The target was a type II toxin-antitoxin system RelE/ParE family toxin from Alphaproteobacteria.

Target sequence: MAADNETAATAILHRFDRAIRTLADNPHAGRERPELGHDIRSFPVGNYIVFYIPTTDAIEVVRIMHAARDITAEEFE

Starting nanobody, numbered sequentially rather than by an antibody scheme: DVQLVESGGGLVQPGGSLRLSCAASESISSNYVMAWYRQGPGEQRELVAVILSDGTPLYADSVKGRFTISRDNAKNMVYLLMSNLRPEDTAVYYCNRGLRGPWGQGTQVTVSS

The predicted pose of the binder on its target:
């Protein structure tokens, strides 16, 4: 069996790609984050959080940050 | 709608170096995640490097230690410094904002053995 998951960095990049595609198909799937700004939503991917805004039938990714980091509304200005 | 224009590709010998540039038409906020993808002949486009909103870089294992992604937000530029190039790195390289299309024309990198 090919052991592809031993490359954690490659695996997280693939998960970002998949998550972005899934969210584009279902833009309102992420958790609303009104304290961070208008229309901001979040979706966890491994130890990171994808912050995005829904658009028509897609999304706009505005940030990807490590989940342990503090986040403030100023970071979305 | 931002337009991204890749440049800096070319023909290089194995072990060589290139620096790719990505010029944004306007207004890349420092907040956006930026990325480089590549697509080799007959292959699917793959994500090789991202630079997160806080400047943290992440790399695919195939390029880790050889490629460096960086950004100059004041100039709306993203760079990919490629070192110790191998024939397997031959591909069209694409810059991207937010890990989602549409895609530009890309810049061709050819590493001839």
């Amino acid at each position: 069996m090919a052991a592809d998951n031993e490359t954690a960095a490659t695996a997280i990049l693939h998960r970002f790609d998949r998550a972005i595609r899934t969210l584009a198909d279902n833009p309102h799937a992420g958790r609303e984050r009104p304290e961070l700004g208008h229309d901001i939503r979040s979706f966890p991917v491994g130890n990171y959080i994808v912050f995005y805004i829904p658009t028509t039938d897609a999304i706009e990714v505005v940030r990807i940050m490590h989940a342990a980091r503090d986040i403030t509304a100023e970071e979305f200005e | 709608d931002v337009q991204l224009v890749e440049s800096g590709g070319g023909l290089v010998q194995p072990g060589g170096s290139l620096r790719l540039s990505c010029a944004a038409s306007e207004s890349i906020s420092s907040n956006y995640v930026m990325a480089w993808y590549r697509q080799g002949p007959g292959e699917q486009r793959e994500l090789v490097a991202v630079i997160l909103s806080d400047g943290t870089p992440l790399y695919a294992d195939s390029v880790k230690g050889r490629f460096t992604i960086s950004r100059d937000n004041a100039k709306n530029m993203v760079y990919l410094l490629m070192s110790n190039l191998r024939p397997e790195d031959t591909a069209v390289y694409y810059c991207n904002r937010g890990l989602r299309g549409p895609w530009g024309q890309g810049t061709q990198v050819t590493v001839s053995s």

All structures and binding effects described here came from computation, not measurement.

## Mutant 1: Y32N, R97K, L99Q

In the starting binder, Y32 hydrogen-bonded to target E60, R97 formed a salt bridge with it, and L99 lay against target I20. With Y32N, R97K and L99Q, binding would probably have been compromised, so the starting design remained the current lead. No reliable pose emerged, leaving the cause unresolved.

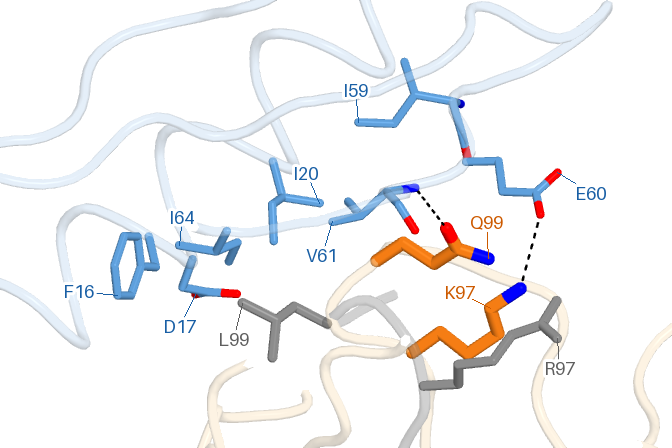
L99Q and R97K near target I20 and E60, with old side chains gray, new ones orange and target residues blue. These views use one predicted model apiece and draw its polar contacts as dashes; the text goes by what most predictions agree on, which may be fewer bonds.

## Mutant 2: N31D, S53H, R100D

N31D and S53H altered two contacts with target R63, while R100D replaced an arginine resting on target I20 and A24. The predicted outcome against the current lead was a loss. The mutant could not be placed confidently, and no single substitution could be blamed.

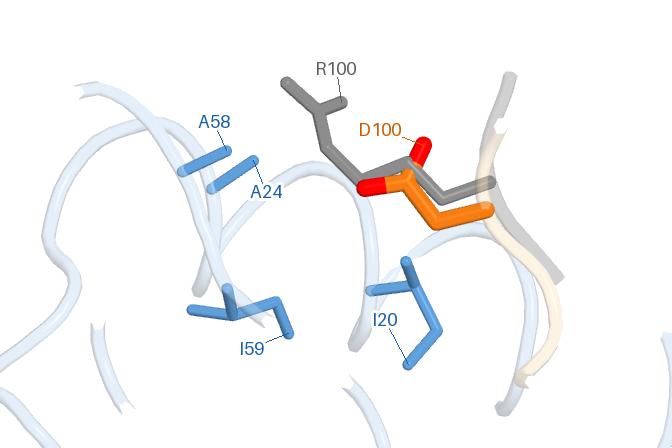
R100D beside target I20 and A24.

## Mutant 3: N31D, V33P, L52I

N31D, replacing a hydrogen-bond partner of target R63, was combined with V33P and L52I, both at positions touching target I64. Predicted binding rose, and this mutant became the current lead.

D31 formed a salt bridge with target R63, P33 spread across target V61, R63 and I64, and I52 retained the packing on target Y48 and I64. Binder S53 gained a main-chain hydrogen bond with target I64. Charge pairing and a stiffer CDR1 may both have helped, although their effects were not separated.

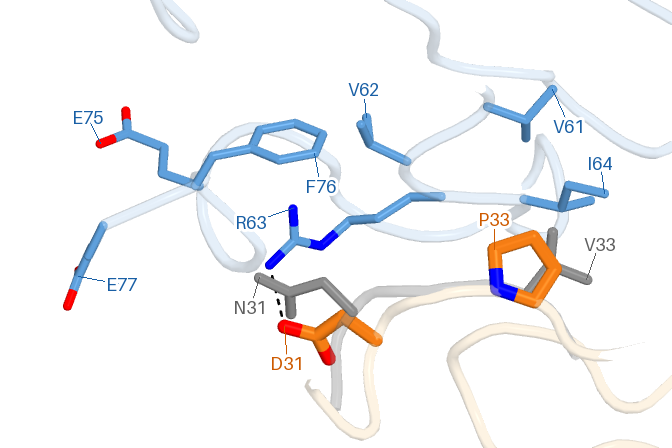
N31D and V33P along target V61 to I64.

## Mutant 4: L99W

L99W enlarged a CDR3 residue that contacted target I20 and I64. Binding was expected to improve, and the substitution was carried forward.

The tryptophan kept both contacts and reached target V61, suggesting that its broad ring covered this hydrophobic patch more fully. Binder G98 gained a backbone hydrogen bond with target V61, binder Y37 bonded to target D17, and binder R100 shifted from target I20 to E60.

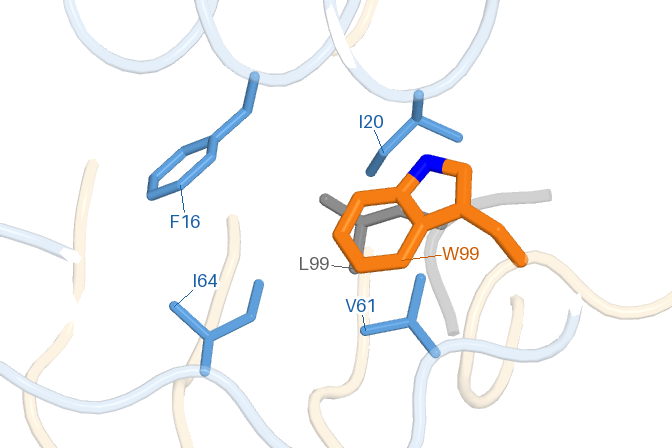
L99W among target F16, I20, V61 and I64.

## Mutant 5: G98Y

G98Y placed a ring on the glycine whose backbone paired with target V61. Relative to the current lead, the computed result was a large loss.

Y98 packed against target F16, I20 and I64, but the backbone bond disappeared, as did the bond from binder Y37 to target D17. The bulky ring probably displaced the binder, at a cost its new contacts could not repay.

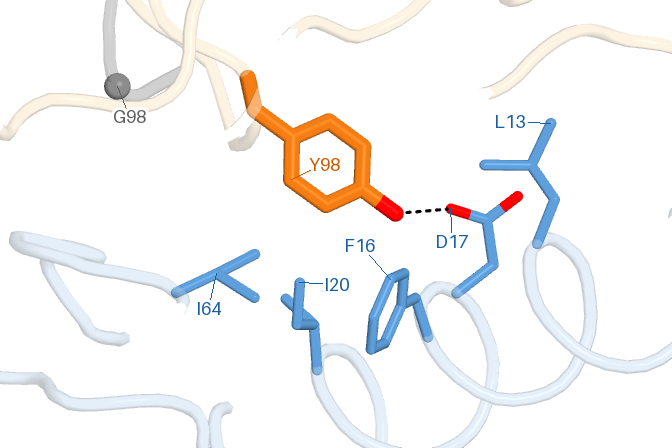
G98Y near target F16, I20 and I64, with the old binder laid onto the new pose.

## Mutant 6: S53A, G98L

S53A and G98L changed residues hydrogen-bonded to the target backbone at I64 and V61, respectively. Modelled binding dropped sharply.

Both positions lost those bonds: A53 rested on target R63, and L98 only grazed target V61. Crowding at position 98 was again plausible, though removing the serine hydroxyl may have contributed.

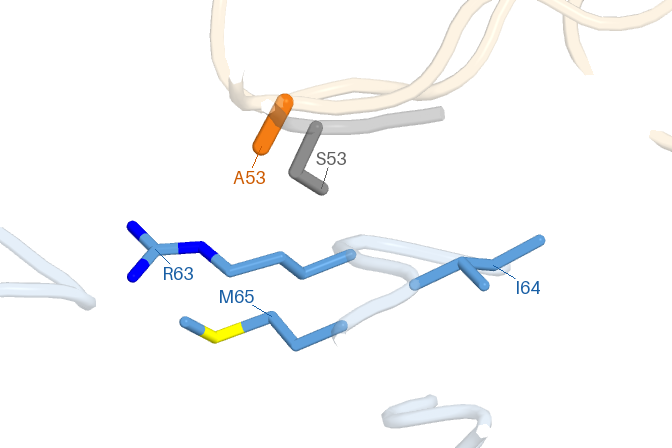
S53A beside target R63, I64 and M65.

## Mutant 7: M34A, S53Y

M34A shortened a residue with no persistent target contact, and S53Y replaced the serine bonded to target I64. Binding was predicted to improve, and both substitutions entered the current lead.

Y53 lay against target R63 and M65 and hydrogen-bonded to target R69, while A34 still made no steady contact. The tyrosine's reach may have outweighed the loss of the serine's bonds and of the salt bridge from binder R97 to target E60. An indirect contribution from M34A could not be excluded.

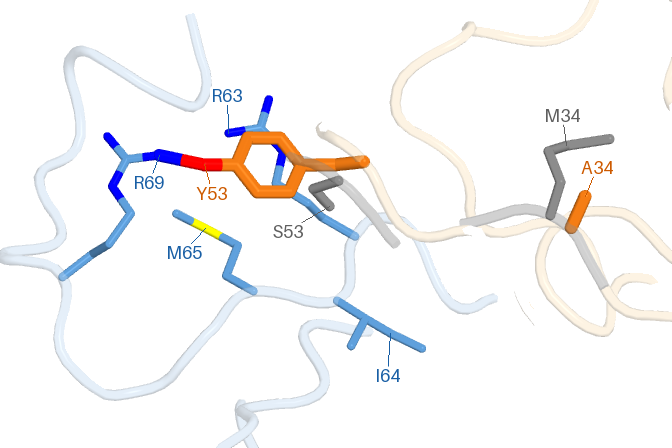
S53Y and M34A, with target R63, M65 and R69.

## Mutant 8: Y32L, Y53R

Y32L removed a tyrosine engaging target E60 and V62, and Y53R removed the one spanning target R63, M65 and R69. The predicted outcome was a loss against the current lead.

L32 kept only the contact with target V62. R53 made a backbone bond to target I64, but lost the bond to target R69 and brought positive charge close to target R63. Repulsion and the missing hydroxyl bonds were likely costs.

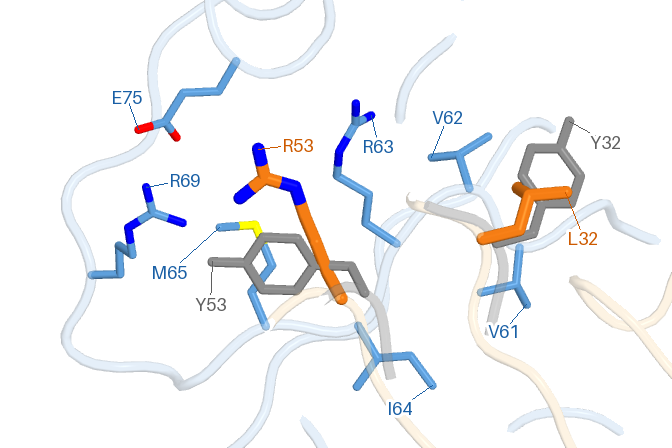
Y53R and Y32L near target V62, R63, M65 and R69.

## Mutant 9: D31E, I52F, G98T

D31E lengthened the partner of target R63, I52F enlarged the residue against target Y48 and I64, and G98T added a branched side chain opposite target V61. Computed binding fell steeply. No dependable pose was obtained, so overcrowding by the larger residues remained a conjecture.

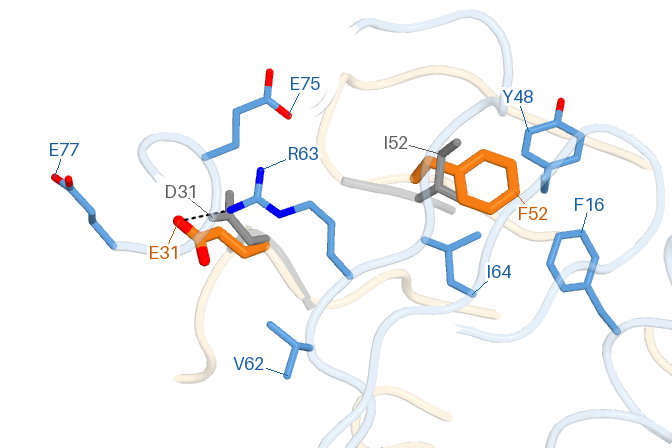
I52F and D31E near target Y48, R63 and I64.

## Mutant 10: P33V, L58P

P33V reverted the proline lying on target V61, R63 and I64, while L58P replaced a leucine touching target F16 and Y48. Together they would probably have compromised binding.

V33 touched the same residues as the proline, but P58 met target L13 instead of the aromatic pair. Binder D31 lost its salt bridge to target R63, and binder Y32 its hydrogen bond to target E60. Because proline restricts the backbone, either substitution might have shifted the loops.

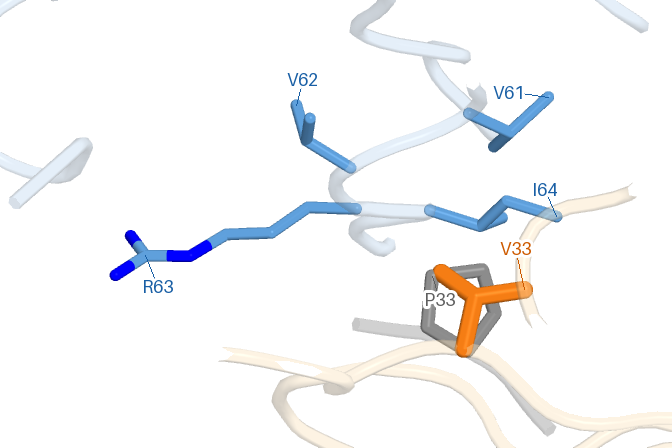
P33V against target V61 to I64.

## Mutant 11: P33R, Y53F, R100L

P33R put a long cation at the position touching target V61, R63 and I64. Y53F deleted the hydroxyl of the residue bonded to target R69, and R100L removed a salt-bridge partner of target E60. The modelled outcome was a heavy loss. With the pose uncertain, poorer charge matching at target R63 and E60 could only be inferred.

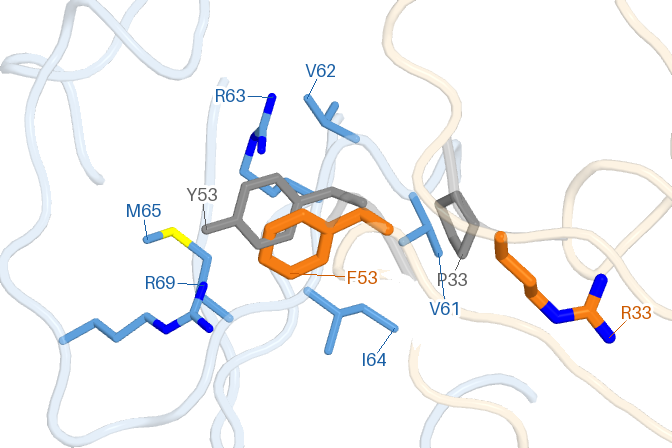
Y53F and P33R near target R63, M65 and R69.

## Mutant 12: Y32D, Y53S, G98N

Y32D, Y53S and G98N replaced the hydrogen-bond partners of target E60, R69 and V61, respectively. Predicted binding dropped below that of the current lead.

D32 formed a salt bridge with target R63, S53 recovered its bonds to target I64, and N98 bonded to the backbone of target V61. These polar contacts apparently did not compensate for losing the tyrosines' packing, the glycine, or both.

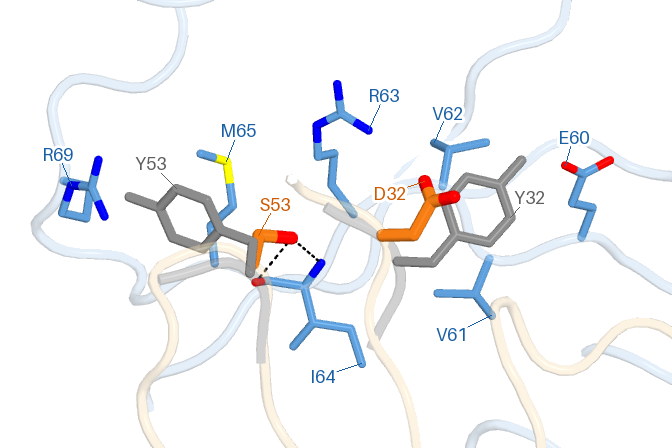
Y53S and Y32D with target E60, R63, I64 and R69.

## Mutant 13: G98N

G98N alone changed the glycine paired with target V61. Binding was expected to suffer.

N98 preserved the backbone bond and added packing and a hydrogen bond to target E60, while binder Y32 lost its packing there. These contacts did not clearly explain the decline. Together with the other substitutions at position 98, it suggested a need for glycine's small size or backbone freedom.

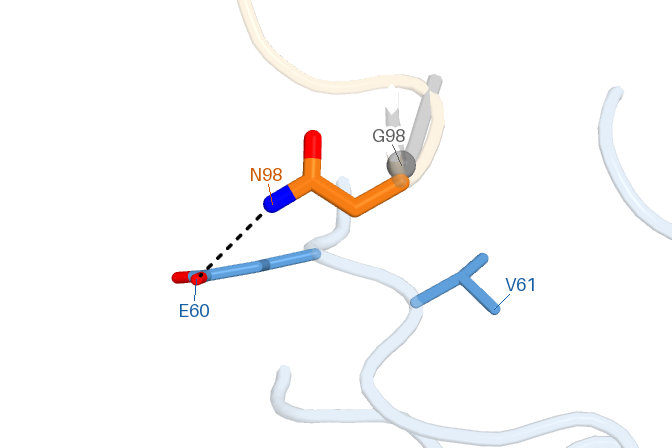
G98N beside target E60 and V61.

## Mutant 14: I52A

I52A trimmed the side chain seated against target Y48 and I64. Compared with the current lead, the prediction was a large loss. No credible pose remained after this single substitution, suggesting that the isoleucine's hydrophobic bulk helped to anchor the interface.

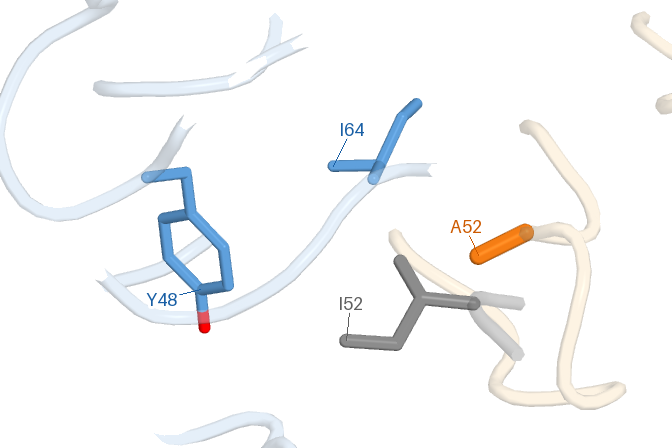
I52A with target Y48 and I64.

## Mutant 15: Y59V

Y59V replaced a tyrosine that only brushed target A9, T10 and L13. Modelled binding stayed about level, and the current lead was kept. V59 still skimmed target A9 and L13, as befitted a peripheral position that probably contributed little.

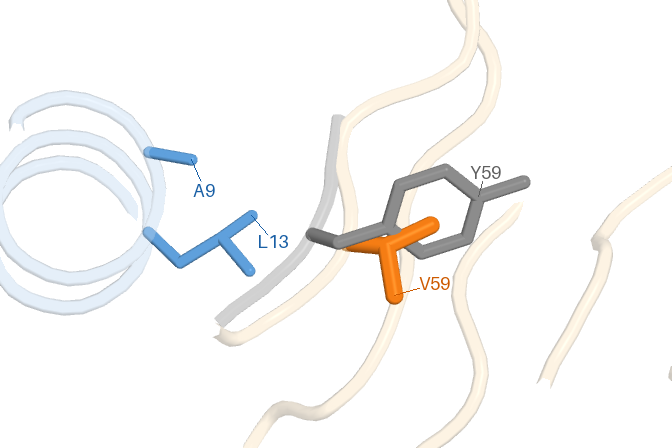
Y59V near target A9 and L13.

## Mutant 16: V50A, Y59I, W99I

V50A shortened a residue touching target L13, Y59I replaced the peripheral tyrosine, and W99I removed the ring covering target I20, V61 and I64. Binding would probably have been severely compromised. The binder's placement was unresolved; reduced hydrophobic packing at positions 50 and 99 seemed the likelier cause, since position 59 had tolerated valine.

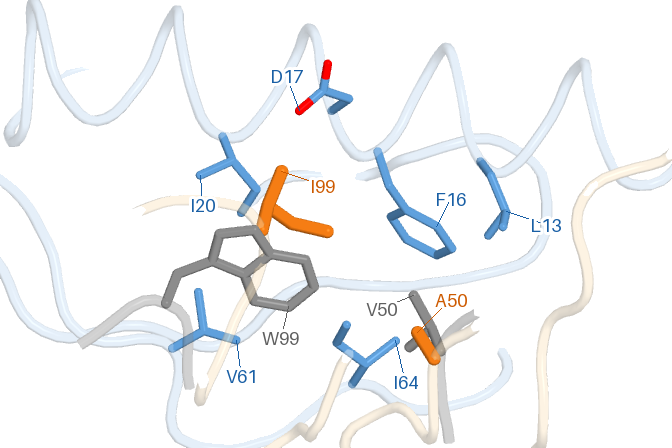
W99I and V50A near target L13, I20, V61 and I64, with the mutant laid onto the earlier design's pose.

## The final design and the target's preferences

The best design was mutant 7, carrying N31D, V33P, M34A, L52I, S53Y and L99W. It was predicted to bind far better than the starting nanobody, with moderate confidence in its modelled interface.

Final sequence: DVQLVESGGGLVQPGGSLRLSCAASESISSDYPAAWYRQGPGEQRELVAVIIYDGTPLYADSVKGRFTISRDNAKNMVYLLMSNLRPEDTAVYYCNRGWRGPWGQGTQVTVSS

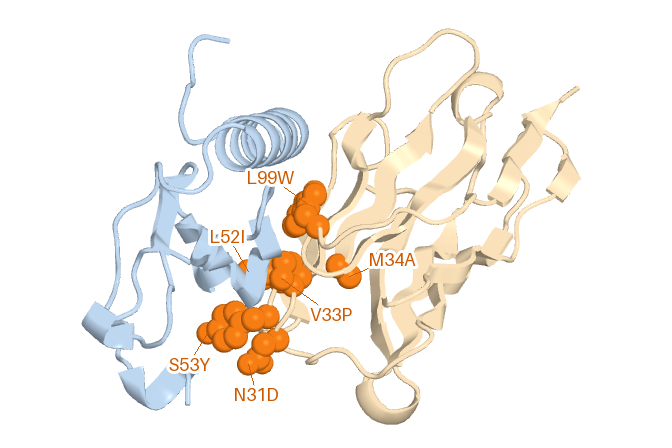
The final complex, with the target pale blue, the binder pale orange and side chains that differ from the start as orange spheres.

The predictions favored hydrophobic cover around the target strand bearing V61 and I64, supplied by binder P33, I52 and W99, with glycine at binder position 98 pairing with the strand's backbone. On the target helix, binder L47, V50 and L58 covered L13 and F16, while binder Y37 bonded to target D17. Around this core, the favored design had an acid at position 31 for target R63, tyrosine at 32 and arginine at 100 for target E60, and tyrosine at 53 for target R63, M65 and R69.

The predictions argued most directly against replacing binder G98 or cutting binder I52 down to alanine. Less certainly, because the substitutions came in groups, they disfavored positive charge near target R63, proline at binder position 58, and removal of the rings at binder positions 32, 53 and 99.